# Replacements in a nanobody directed at a bacterial inner membrane protein

Target, a bacterial inner membrane protein (possibly one domain of it): MSETQNTSPYKGSGQLTREQFLFYEMRTTAKLMVEGLDDGEVTKRIVEDNLFQYPTEKSLASISKACIARLYALGDRDLMTAITTQPMDTAKQICLYAMMKRYRLVWDFMLTVIGEKYRLQEFSFGKKDINIFFMQIQEQDDFVSAWSDSTIKKIRQVLIKILVENGYLDHIKSEHLNPVLLSSVLENGIRNNNDERVLPAFNCFM

Starting nanobody, numbered sequentially along the chain: QVQLQESGGGLVQAGGSLRLSCAASGSDLRLSDMGWYRQAPGKQREFVAISILWFKDYAGSVKGRFTISRDNAKNTVYLQMNSLEPEDTAVYYCNVGDHTKQYWGQGTQVTVSA

Co-folded model of the target and the binder:
Amino acid sequence: MSETQNTSPYKGSGQLTREQFLFYEMRTTAKLMVEGLDDGEVTKRIVEDNLFQYPTEKSLASISKACIARLYALGDRDLMTAITTQPMDTAKQICLYAMMKRYRLVWDFMLTVIGEKYRLQEFSFGKKDINIFFMQIQEQDDFVSAWSDSTIKKIRQVLIKILVENGYLDHIKSEHLNPVLLSSVLENGIRNNNDERVLPAFNCFM
Amino acid sequence: QVQLQESGGGLVQAGGSLRLSCAASGSDLRLSDMGWYRQAPGKQREFVAISILWFKDYAGSVKGRFTISRDNAKNTVYLQMNSLEPEDTAVYYCNVGDHTKQYWGQGTQVTVSA
């Protein structure tokens, strides 16, 4: 059992190949959880009513469970409610924060690449930045080092799509990092949770 | 599981320096996120410095004067504090964790006299 030793913090991040940004799915799932449904009832409702409009019950159940896990990782009832009530741009930022809390790779990427670029006021961005990021993680972690080239390629694509969906890039081939503006709703939630270390990922510095 | 022990605090005159240490036990800190926070009497705890992999950042009030570092072989994080000012007087807490959890030390008092 490795609960106190040498367990890779990236063991859950391989799921990014199948669990992308999922904004509408996150908002749908958050609404059900805010209504007071437990995990099983949320998944059952999504599957029975096909709330994601997917062709298979397996996909509905799988993605519903992924969204529930992100909402638990977010760990903040007020922010979860805000996903359901706030304008799309604010709700997306909260979903990105939830993703960072769920997947260590997204946390590291958004801080050590995106946050660092904002800290240096360097707005060029491209595949080289992501390739260097993976090389550095693989040098330090045997679990990620063992990922296939196919897995690395798929996760790279997911990271770029997350950036596009959240306004960091205008499109998937863009080489300019947009200076995003952190919503006061998410900023207040981050500060109330004593999680200010995340602010650079949203172009916000203390 | 994770236990943190700060040390290195004390009384110092304005303009002086101190080096805080935070020794961790109960887990390997090689890939851990590390940081320092402080709380002055009657104020809220405030951010001082973080180290996440190769990324480091500082509160504006301490930038250029304070440096966070780590020694993974000793499972220890440091805060080098130079050019100390009376406004730096506070209890300093180390913080370690990952993207989901933060663990806090009990704190070490730093007092900067005029």

None of these binders was made or assayed; all structures and binding effects are computed predictions.

## Trial 1

I52F enlarged a CDR2 residue that grazed the target's Trp107, Asp108, Leu111 and Thr112. It underperformed badly in silico, leaving the starting design as the running best. The ring packed on Asp108 and Thr112, but its bulk may have kept the loop from settling.

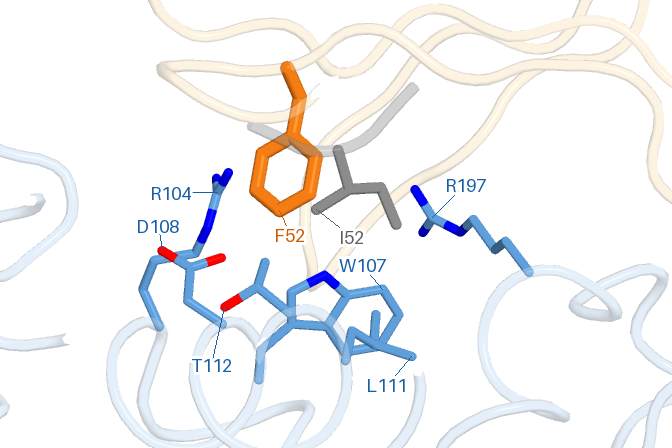
I52F beside target Trp107, Asp108, Leu111 and Thr112, with the old side chain gray, the new one orange and target residues blue. These views use one predicted model apiece and draw its polar contacts as dashes; the text counts only contacts that most of the models share.

## Trial 2

In S27A/D33E/F55Y/T100V, the main contacts at stake were Asp33's salt bridges to target Arg104 and Arg197 and Phe55's packing on target Thr112, Glu116 and Pro200. The set was expected to hurt. Glu33 lost the Arg104 bridge and Tyr55 traded Pro200 for Leu111, though neither change can be blamed individually.

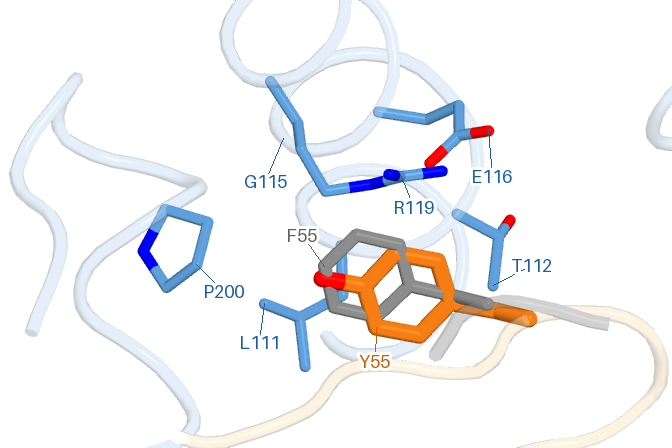
F55Y with target Leu111, Thr112, Glu116 and Pro200.

## Trial 3

H99D altered a CDR3 histidine that lay against target Lys101, Arg104 and Trp107 and made a backbone hydrogen bond to Lys101. It was predicted to be severely damaging, and no reliable pose emerged. Despite the basic neighbors, a carboxylate may be costly to bury beside Trp107.

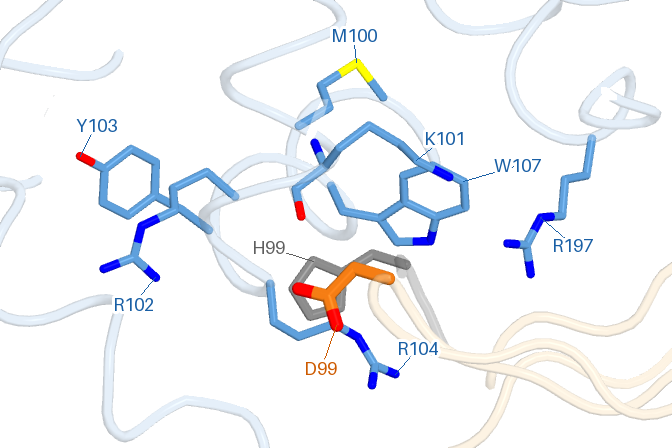
H99D laid onto the earlier pose, near target Lys101, Arg104 and Trp107.

## Trial 4

D98G removed the side chain of a CDR3 residue whose backbone hydrogen-bonded to target Arg197. The result was a far poorer predicted binder. That bond survived, while the binder's Gln102 lost its bond to target Asn194. Glycine may have loosened the loop.

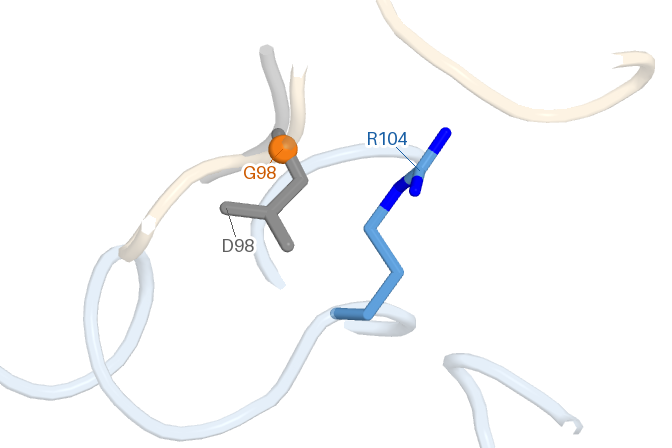
D98G near target Arg104.

## Trial 5

D98E lengthened the same aspartate, keeping its charge. This was expected to reduce affinity sharply, and the complex could not be modelled with confidence. Taken with the glycine result, it suggests that aspartate's particular geometry mattered.

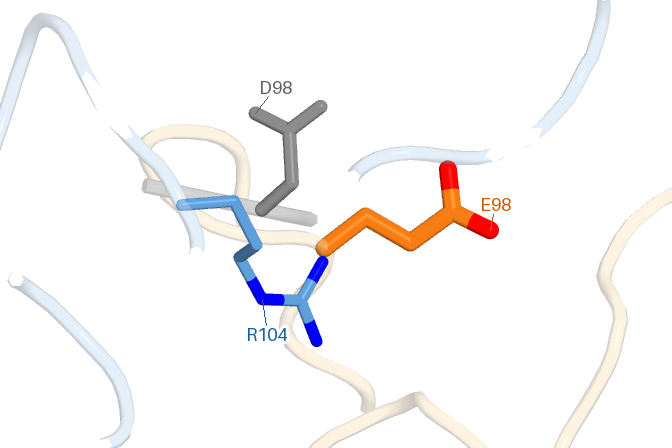
D98E near target Arg104.

## Trial 6

I52A shortened the isoleucine that brushed target Trp107, Asp108, Leu111 and Thr112. It outperformed the start in silico and became the running best. Ala52 made no lasting contact, but the nanobody shifted, bringing its framework Tyr37 against target Glu196 and Arg197, and Gln44 against target Arg191. Since phenylalanine had done the opposite for predicted binding, a small residue probably allowed better seating.

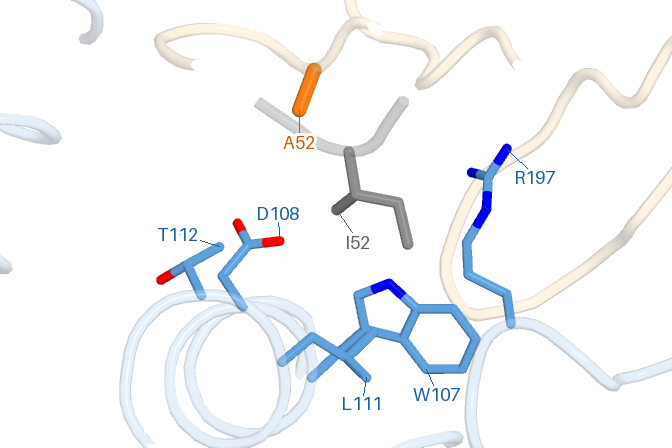
I52A with target Trp107, Asp108, Leu111 and Thr112.

## Trial 7

W54F replaced a CDR2 tryptophan that packed on target Tyr10, Asp108, Phe133, Gln136, Ile137 and Gln140 and hydrogen-bonded to Gln136. Predicted binding was much poorer. The smaller ring reached Thr112 but gave up Tyr10, Asp108, Phe133 and the hydrogen bond, probably underfilling the site in this pose.

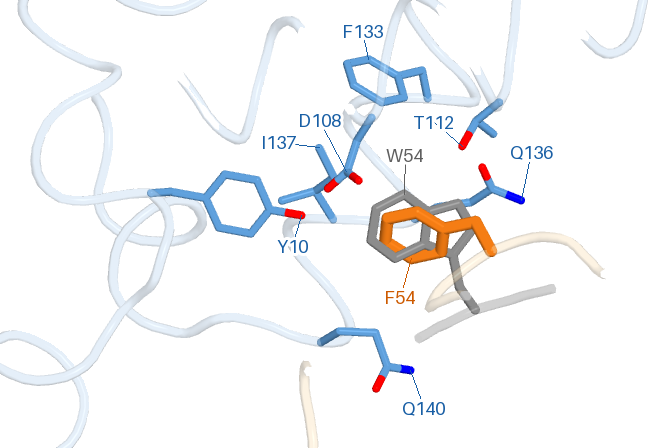
W54F among target Tyr10, Phe133, Gln136, Ile137 and Gln140.

## Trial 8

W54F/D57F/H99T/T100S changed Trp54 again, along with Asp57, salt-bridged to target Arg119; His99, packed around target Lys101 and Trp107; and the peripheral Thr100. The combination was expected to hurt greatly. Phe57 found target Leu111 and Thr112, and Thr99 bonded to the Lys101 backbone, but these gains evidently did not offset the losses, which included the salt bridge.

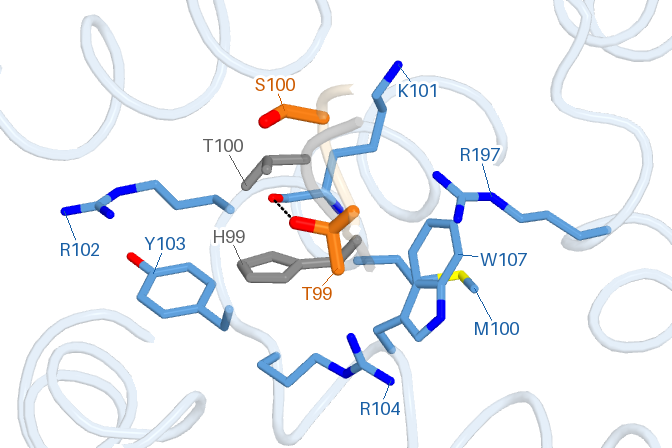
H99T and T100S near target Lys101, Arg104 and Trp107.

## Trial 9

L31T/N95S/H99Y/Q102R involved Leu31, resting on target Pro9; Asn95, hydrogen-bonded to target Arg197; His99, against target Trp107; and Gln102, loosely near target Asn194. The variant fell far behind in silico. Without a dependable pose, the cause could not be traced.

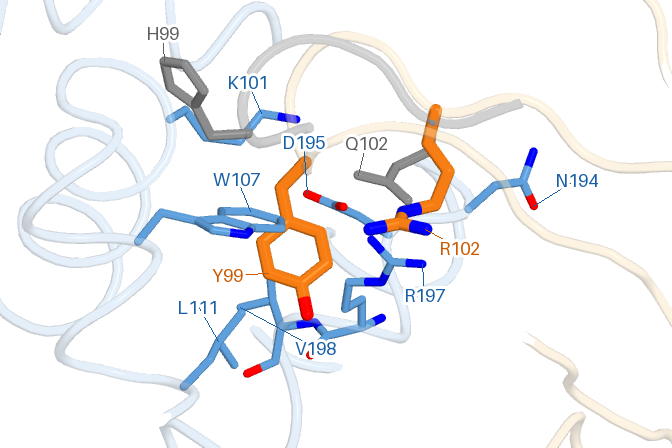
H99Y and Q102R laid onto the earlier pose, near target Lys101, Trp107, Asn194 and Arg197.

## Trial 10

D33Y/G35D/L53W/D98G replaced Asp33, which bridged target Arg104 and Arg197, and three residues with little or no target contact. It was predicted to be damaging. In a shifted pose, Tyr33 hydrogen-bonded to target Asp108, Asp35 took over the Arg197 bridge and Trp53 met target Gln140. However, framework contacts with target Arg191 and Glu196 were lost, and D98G had already been unfavorable alone.

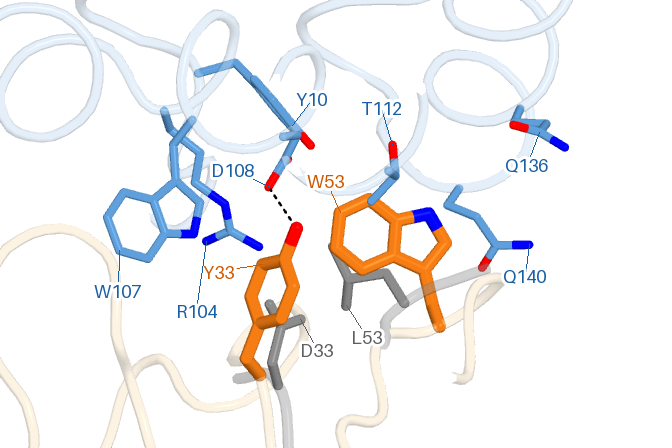
D33Y and L53W with target Arg104, Trp107, Asp108 and Gln140.

## Trial 11

D33E alone extended the CDR1 acid that sat between target Arg104 and Arg197, close to the like-charged Asp108. It was expected to reduce affinity. Glu33 kept both bridges and added a hydrogen bond to target Trp107, yet the binder's Trp54 lost its bond to target Gln136. The extra length may have disturbed neighboring contacts in this background.

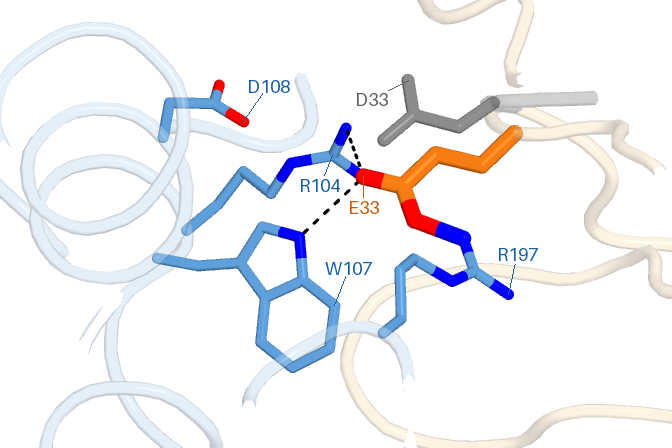
D33E with target Arg104, Trp107, Asp108 and Arg197.

## Trial 12

G35P put proline in place of a glycine with no stable target contact. The replacement was predicted to be highly damaging and yielded no trustworthy pose. Proline probably distorted the nanobody's own strand at the end of CDR1.

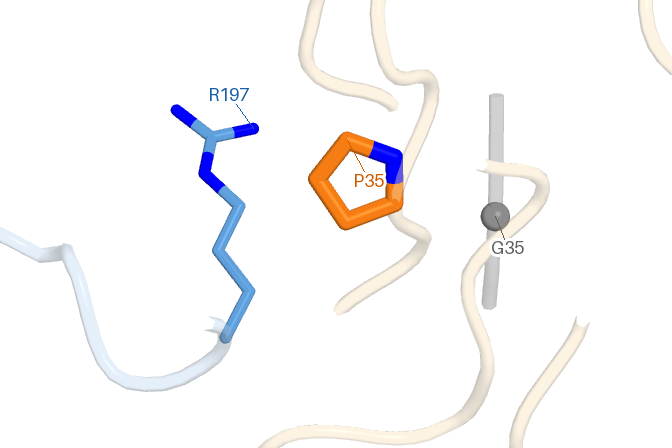
G35P near target Arg197.

## Trial 13

L31F enlarged the CDR1 leucine that packed on target Pro9 and made a backbone hydrogen bond to target Arg104. This was a better predicted binder, and it became the running best, now carrying L31F/I52A. Phe31 kept both interactions and spread onto target Thr7 and Ser8. A flat ring likely covered this N-terminal stretch more fully.

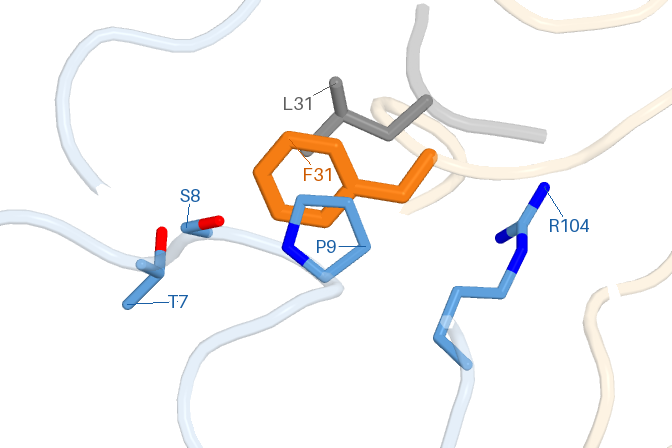
L31F with target Thr7, Ser8, Pro9 and Arg104.

## Trial 14

F31Q/F55N/D57P/H99Y exchanged that new ring, Phe55 on target Thr112 and Glu116, Asp57 at target Arg119, and His99 beside target Trp107. It underperformed in silico. Tyr99 preserved the histidine's packing, but Gln31 and Asn55 only skimmed the target and Pro57 could form no salt bridge. Lost aromatic packing was a plausible contributor.

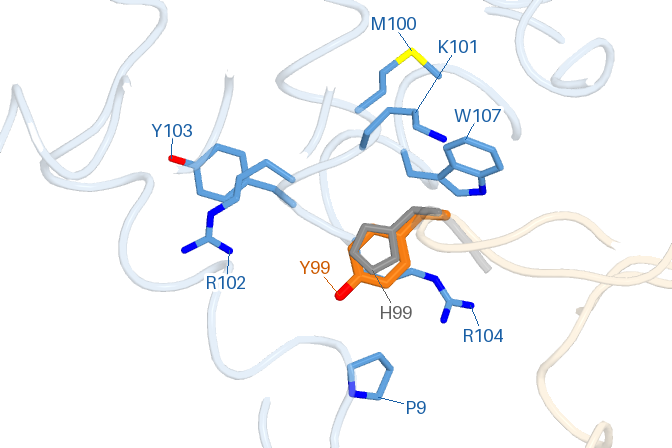
H99Y with target Lys101, Tyr103, Arg104 and Trp107.

## Trial 15

D33E/W54F/D57L/H99N changed Asp33, bridged to target Arg104; Trp54, packed around target Phe133 and Ile137; Asp57, between target Glu116 and Arg119; and His99, lying along target Lys101 to Arg104. The set was expected to enhance affinity and became the running best.

The pose moved. Glu33 engaged target Trp107 and Arg197, Phe54 stayed on Ile137, and Leu57, free of the repulsion from Glu116, packed on target Arg197, Pro200 and Met206. Asn99 hydrogen-bonded to the backbone of target Met100 and Lys101, while Phe31 moved onto target Tyr10, Gln140 and Asp141. D33E and W54F had each been unfavorable alone, so the gain probably depended on the other replacements or the new seating, although none was isolated.

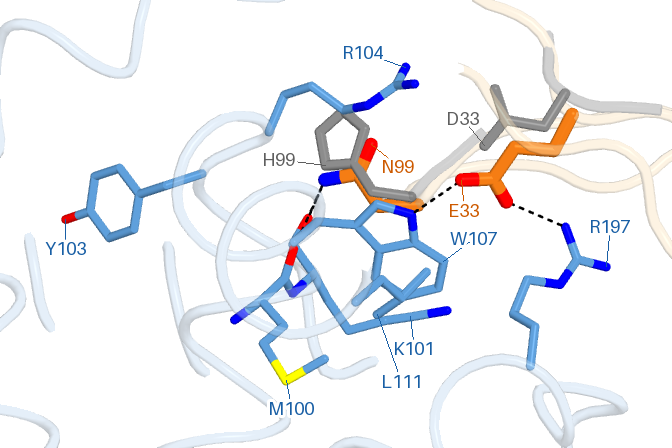
H99N and D33E with target Met100, Lys101, Trp107 and Arg197.

## Trial 16

E33N/L53M/N95H/N99S replaced Glu33 and Asn95, both bonded to target Arg197, the lightly engaged Leu53, and Asn99, bonded to the target backbone. Modelled binding was far poorer, with no convincing pose. Disturbing several polar anchors at once may have been responsible.

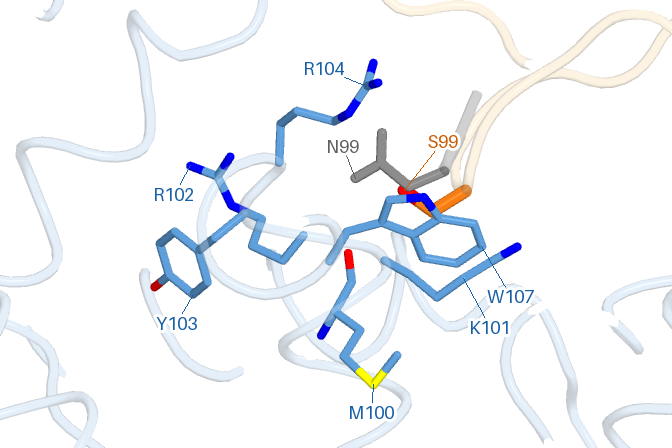
N99S laid onto the earlier pose, near target Met100, Lys101 and Trp107.

## Trial 17

I50P replaced a CDR2 isoleucine that packed on target Arg197. It was expected to hurt. Pro50 merely brushed target Glu116, and in the shifted pose the binder's Phe31 left target Tyr10, Gln140 and Asp141. Both lost packing and a constrained backbone could have contributed.

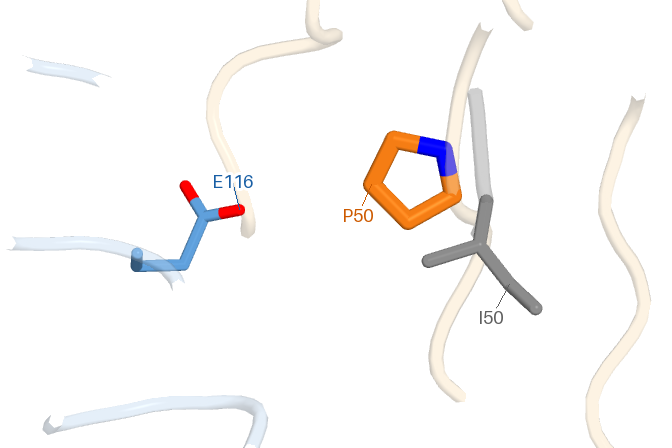
I50P near target Glu116, with the old binder laid onto the new pose.

## What the target wants

The best design overall came from trial 15 and carried L31F/D33E/I52A/W54F/D57L/H99N. It far outperformed the start in silico, with a confidently modelled interface.

Final sequence: QVQLQESGGGLVQAGGSLRLSCAASGSDLRFSEMGWYRQAPGKQREFVAISALFFKLYAGSVKGRFTISRDNAKNTVYLQMNSLEPEDTAVYYCNVGDNTKQYWGQGTQVTVSA

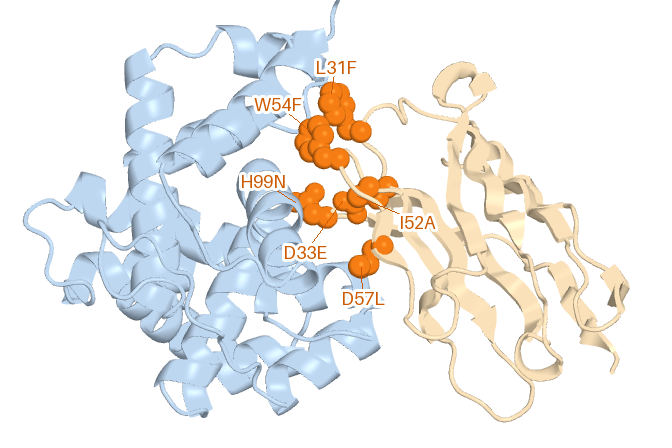
The whole final complex, with the target pale blue, the binder pale orange and side chains differing from the start as orange spheres.

The predictions favored a polar center. Target Arg197 was held by an acid at binder position 33, a hydrogen bond from Asn95 and packing from Ile50. Nearby, a neutral residue at 99, histidine or finally asparagine, lay on target Trp107 and bonded to the Lys101 backbone. The binder's Tyr37 and Gln102 hydrogen-bonded along target Asn193 to Glu196.

Around that center, the models favored binder aromatics: at 31 on target Pro9 and Tyr10, at 54 on Gln136 and Ile137, and at 55 on Leu111 and Thr112. Position 52 did best small. Leu57, on target Pro200 and Met206, was supported only in combination, as were Glu33, Phe54 and Asn99.

The predictions argued against bulk at 52, aspartate at 99, glycine or glutamate in place of Asp98, and proline at 35 or 50. They also cautioned against making D33E or W54F alone, since these conservative replacements were favored only as part of a set that reseated the nanobody.